# Fitting a minibinder to a bacterial sensory transduction regulator

Our target was a sensory transduction regulator from the bacterial family Selenomonadaceae. Its binding site centred on a largely hydrophobic helix face, flanked by a strand, an aromatic pocket and a loop.

Target sequence: MAEEKKGVETNTKALQFQEFLMENEIDVFSTESTDDARQTVIFRSRIEACGQILPMAIFIDTSIFTIIRTQIIAALPADRQPRIKAYLNELNLRFKIFKYYMRDDGTVFLEVCLPFVDETFDSKMVQLILSVIVQHLEDTYEEIMGHIWGGE

Starting binder, 67 residues: EDIRAFVESMSPEEVVELAKQFVSDEIEKKILEKIKEIVKSSSDPNEVRKKILKELLKVFRPDPDEQ

This is the structural model for those sequences.
């Protein structure tokens, strides 16, 4: 009598992305499995933009959503936060797919969320969008830093 | 370890093929046509890729006429 495995949800998108990285000999990510309800796998790396090293991560879980999150700047002092939040709103108006936001501790992130419906996950599309993010930051990071530190 | 080698491993031709998935209206079609012309240049592939990505970023911006 054959045994059936029950109750295990496999994160096939993360497996596809891991296999894609191996096949292309990409070793710039560290990988962490979180063993949560959606079996999230976190692929961590860094983006260099305008001489700054920005931590980033790709979150792939069993939902249709893949998330790419980049830390733009570490916790800002409370007295800078209101003005910077206003500027982040302006950035969000400027771009269709970028979500700039500040957490309660003043840390600023840039986030992109990719929906992959009906088994449409595509590791190359994740790679392309990451390329777009890098180019966007190379074009825009000096402007962002000017708004953060240039308060006059 | 920075992701530059990863993003640079995608050829300009691969970028164009994927970019077609974003084309839905006449403005985006014009951007895609410009991207295809950039690919035909015989320039350094890294510079070609940067030019393509800058054009593709225009797809991710609101149209000027929507103000």
């Amino acid at each position: 009598m054959a045994e059936e495995k029950k109750g295990v949800e496999t994160n096939t998108k993360a497996l596809q992305f891991q296999e894609f990285l191996m096949e292309n000999e990409i070793d710039v990510f560290s990988t962490e499995s979180t063993d949560d309800a959606r079996q999230t796998v976190i692929f961590r790396s860094r983006i260099e933009a305008c001489g700054q090293i920005l931590p980033m991560a790709i979150f792939i879980d069993t939902s249709i959503f893949t998330i790419i999150r980049t830390q733009i700047i570490a916790a800002l002092p409370a007295d800078r936060q209101p003005r910077i939040k206003a500027y982040l709103n302006e950035l969000n108006l400027r771009f269709k797919i970028f979500k700039y936001y500040m957490r309660d501790d003043g840390t600023v992130f840039l986030e992109v969320c990719l929906p992959f419906v009906d088994e449409t996950f595509d590791s190359k599309m994740v790679q392309l969008i990451l390329s777009v993010i890098v180019q966007h930051l190379e074009d825009t990071y000096e402007e962002i830093m000017g708004h953060i530190w240039g308060g006059e | 370890e920075d992701i530059r080698a990863f993003v640079e491993s995608m050829s300009p031709e691969e970028v164009v093929e994927l970019a077609k998935q974003f084309v839905s209206d006449e403005i985006e079609k014009k951007i895609l046509e410009k991207i295809k012309e950039i690919v035909k240049s015989s320039s350094d592939p890294n510079e070609v890729r940067k030019k393509i990505l800058k054009e593709l970023l225009k797809v991710f911006r609101p149209d000027p006429d929507e103000q």

All structures and outcomes here were computed rather than measured, so take every binding effect as a prediction.

The binder's first helix lay against target strand S45–E48 and the pocket around target F17, F20 and F29. Its second and fourth helices covered target helix K124–D139, and its far end met target loop R94–F98. Each round changed the incumbent, meaning the best binder so far.

## The target's loop and central helix

After F60->I/R61->E, the modelled interface was plausibly far less stable, and the starting design stayed. Binder F60 had rested on target I97 and V132, and binder R61 on target F95. The variant could not be placed reliably, so lost aromatic packing and the charge reversal both remained suspects.

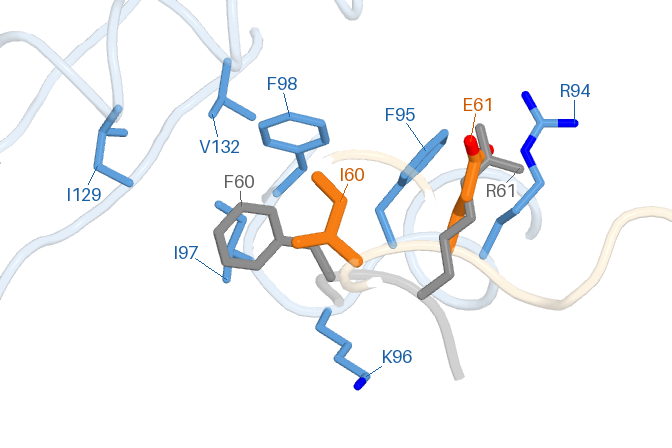
F60->I/R61->E near target F95, I97 and V132, with old side chains gray, new ones orange and target residues blue. In every panel, a dashed line is a polar contact in that particular model; the discussion ignores those that don't recur across predictions.

For this binder, F22->Y/F60->Y was predicted to hinder binding severely, and was dropped. Binder F22 had touched target M125, while binder F60 lay on hydrophobic side chains. Burying tyrosine's hydroxyl without a partner could have been costly, but no dependable pose emerged to show it.

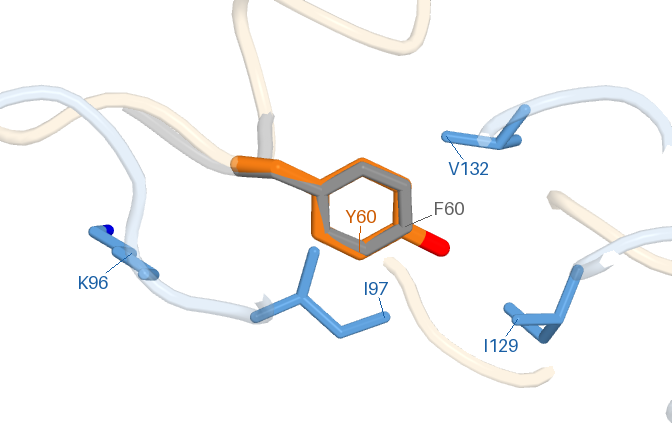
F60->Y beside target K96, I97, I129 and V132.

Think of M10->F/F22->Y as a large predicted downgrade, also discarded. Binder M10 had fitted against target K124, Q127 and L128, where a rigid ring might not fit. With the variant's placement uncertain and the tyrosine present again, neither change could be singled out.

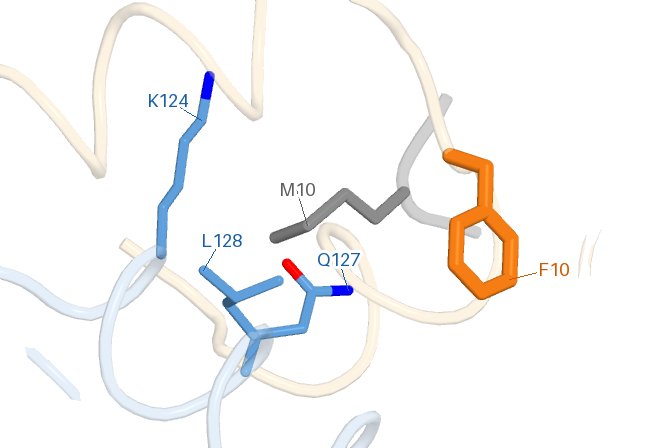
M10->F overlaid on the earlier pose, with target K124, Q127 and L128.

## The two ends of the interface

The I3->V/V48->A variant was predicted to bind better, and became the incumbent. Binder V3 kept the backbone hydrogen bond to target R46 and the packing on target F29, I47 and L130, while trading target V134 for M56. Binder position 48 made no lasting target contact before or after. Valine may have seated more comfortably, though an indirect effect of the alanine was possible.

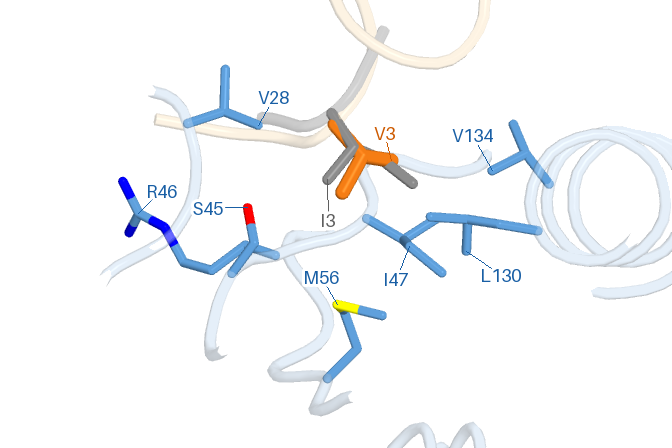
I3->V among target R46, I47, M56, L130 and V134.

The predicted consequence of F22->A/P62->W was greatly weakened binding, so the incumbent stood. Binder A22 lost the phenylalanine's contacts with target M125 and L128. Binder P62 had lain against target R94 and F95; tryptophan instead touched target F95 and K96 and made a backbone hydrogen bond to target R94. Those new contacts apparently could not offset the lost packing, or brought strain of their own.

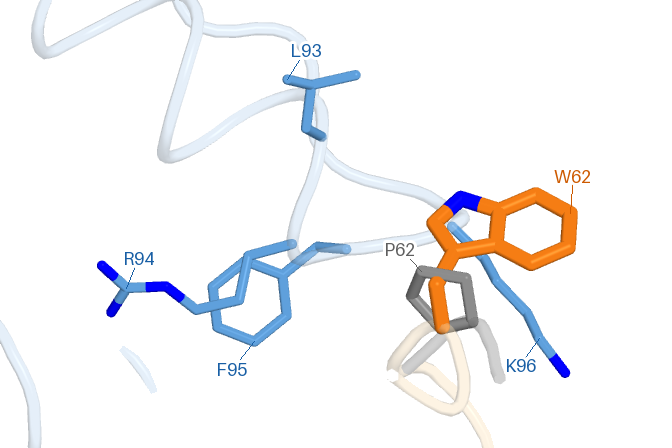
P62->W beside target R94, F95 and K96.

The modelled complex bearing V3->H/K54->R was likely far looser than the incumbent's, and was set aside. Binder R54 preserved the lysine's salt bridge to target D139. Binder H3, however, touched target I47 and E48, having lost target F29, M56 and L130 and the backbone bond to target R46. That suggested a polar ring was poorly suited to this hydrophobic recess.

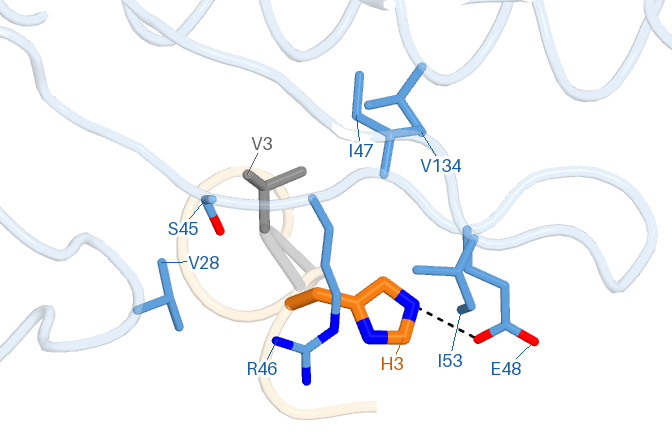
V3->H near target R46, I47 and E48.

## The aromatic pocket

After F6->W/M10->H, the predicted interface was plausibly much less stable, and the incumbent remained. Binder F6 had nestled among target F17, F20, L21, I26, F29 and L130. Tryptophan may have been too large there, or histidine too polar beside target L128, but the modelled pose was too uncertain to say.

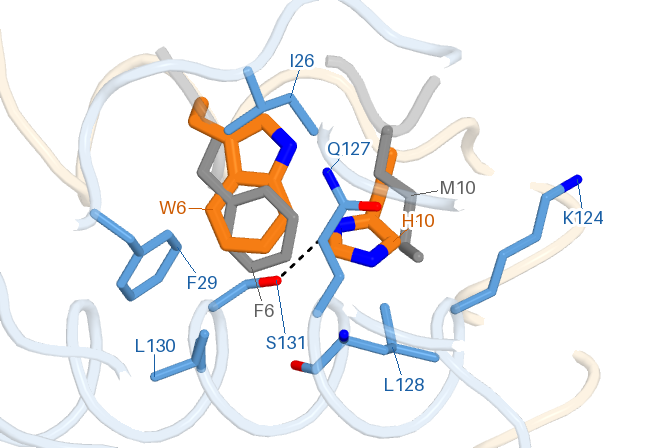
F6->W/M10->H with target I26, F29, Q127, L128 and L130.

For this binder, F6->T/F22->M was expected to hinder binding badly, and was not kept. Again no trustworthy pose emerged. Small, polar threonine presumably left the pocket underfilled, although removing the ring beside target M125 may also have mattered.

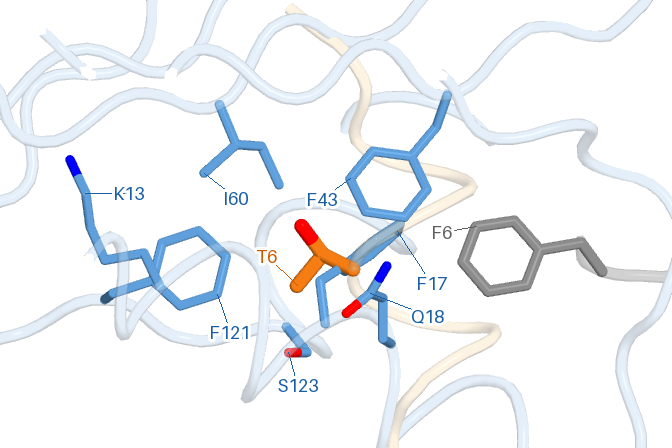
F6->T superimposed on the earlier pose, with target F17, Q18 and F121.

## The binder's fourth helix

Think of L53->M/R61->I as a predicted downgrade that left the incumbent in place. Binder M53 added target L128 to the leucine's contacts, but binder L57 lost target V132. Binder I61 kept target F95 while losing both packing and a like-charge encounter with target R94. These mixed contacts did not clearly explain the result.

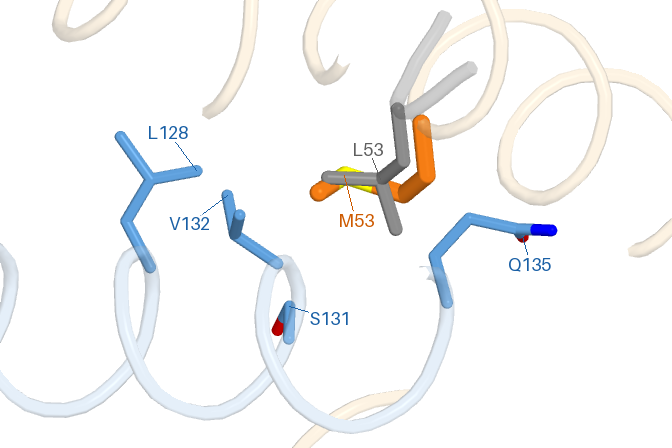
L53->M against target L128, S131, V132 and Q135.

The K50->R/L57->G variant was expected to bind worse, and was dropped. Binder position 50 only grazed target Q135 with either residue. Binder L57 had been tucked against target F98, V132, Q135 and H136, and glycine held none of them. That loss, with glycine's tendency to loosen helices, seemed the likelier cause.

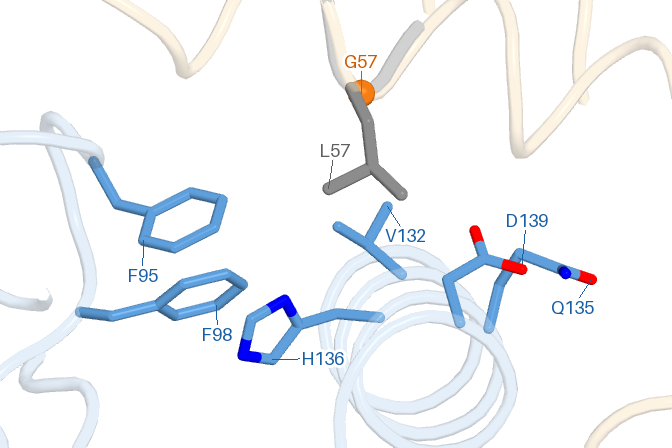
L57->G facing target F98, V132, Q135 and H136.

The computed consequence of L57->M/V59->Y was sharply weakened binding, and the incumbent held. Binder V59 had bonded to target K96 through its backbone, which tyrosine could in principle also do. Without a credible pose, the cost of methionine's flexibility could not be separated from that of tyrosine's bulk.

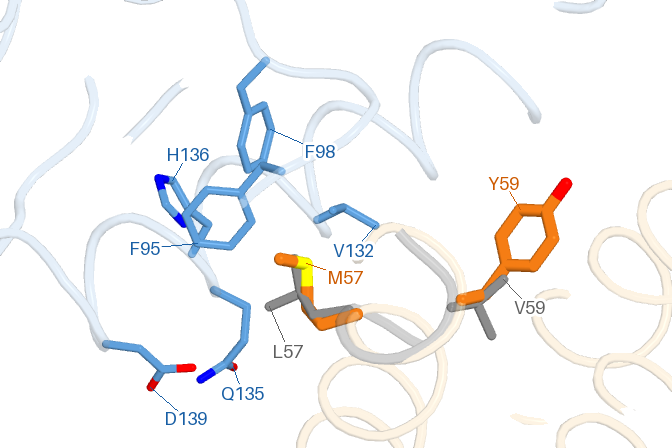
L57->M/V59->Y near target F95, F98, V132 and H136.

## Around target L128 and the binder's amino terminus

The modelled complex bearing D2->N/M10->I was likely tighter, and this design became the incumbent. Binder N2 still touched target R46, but no longer placed a negative charge near target E48. Binder I10 kept target Q127 and L128 while releasing target K124. Reduced repulsion, a more compact hydrophobic side chain, or both could have helped.

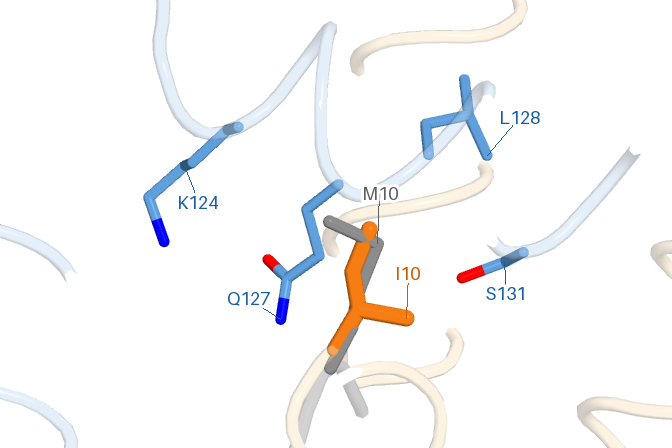
M10->I beside target K124, Q127 and L128.

After V15->I/Q21->I, the computed interface was plausibly more stable, and both changes were carried forward. Binder position 15 still leaned on target L128, and binder position 21 still only brushed target M125. The contacts did not explain the gain, though extra hydrophobic surface may have contributed.

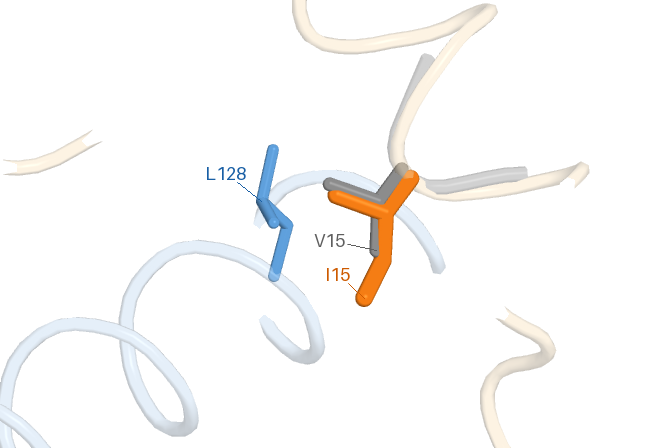
V15->I against target L128.

For this binder, E1->S/I35->M was predicted to be roughly binding-neutral, so the incumbent stayed. Binder S1 kept the backbone hydrogen bond to target S45 and added bonds to target V28 and R46, while binder position 35 never steadily met the target. Elsewhere, binder V3 lost target M56 and binder E28 lost its salt bridge to target K96, perhaps cancelling the gains.

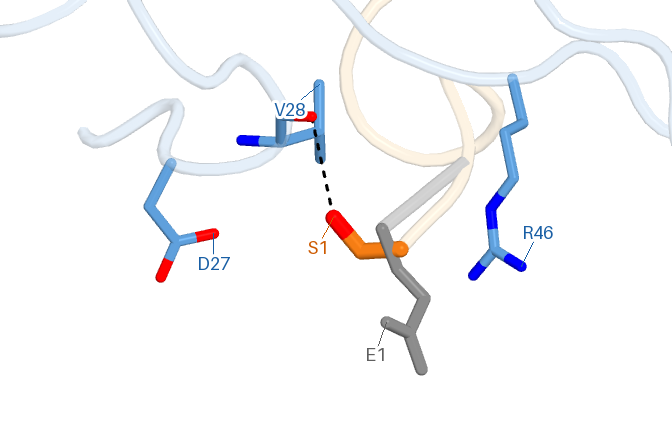
E1->S near target D27, V28 and R46.

Think of I15->P/K50->N as a steep predicted downgrade, which was discarded. Binder I15 had pressed on target L128, whereas binder K50 had scarcely reached target Q135. The variant had no reliable pose, but proline lacks a backbone hydrogen-bond donor and may have distorted the binder's second helix.

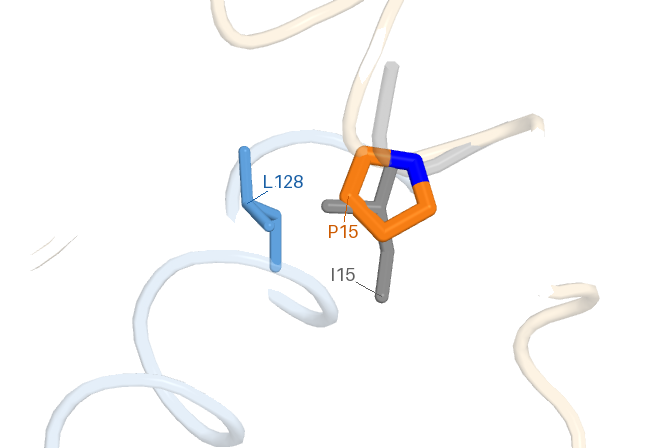
I15->P beside target L128.

The E1->D/K54->I variant was predicted to bind worse, and the incumbent stood. Binder D1 touched target V28 and moved its backbone bond from target S45 to R46. Binder I54 still met target Q135 but could not pair with target D139, and binder E28 also lost target K96. The missing salt bridges offered a reasonable explanation.

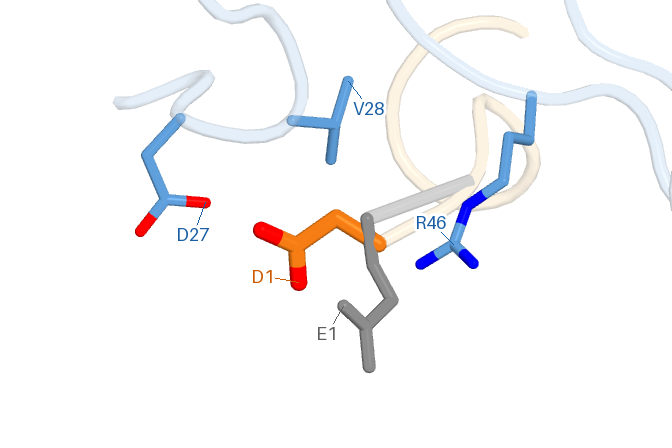
E1->D near target D27, V28 and R46.

## The whole interface

The best design carried D2->N/I3->V/M10->I/V15->I/Q21->I/V48->A, and was predicted to bind far better than the start, with a confidently modelled interface.

Final sequence: ENVRAFVESISPEEIVELAKIFVSDEIEKKILEKIKEIVKSSSDPNEARKKILKELLKVFRPDPDEQ

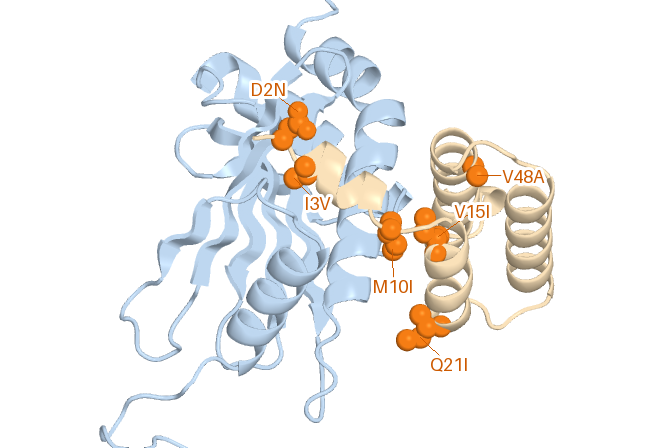
The final complex, with the target pale blue, the binder pale orange and side chains that differ from the start as orange spheres.

So what did this target want? The predictions favored closely fitted hydrophobic side chains on the binder: valine at 3 beside the strand, phenylalanine at 6 in the pocket, and isoleucines at 10 and 15 on target L128. Binder L18, F22, L53, L56, L57 and F60 continued that surface along the target helix. At the rim, the predictions favored a neutral binder residue at 2 and a positive one at 54, facing target D139.

They disfavored designs that resized binder F6, stripped binder F22 or L57, replaced interface phenylalanines with tyrosine, put rings at binder positions 3 or 10, or placed proline at 15. Because changes came in pairs, each preference remained an inference, but the predicted gains came from modest adjustments that left the aromatic anchors intact.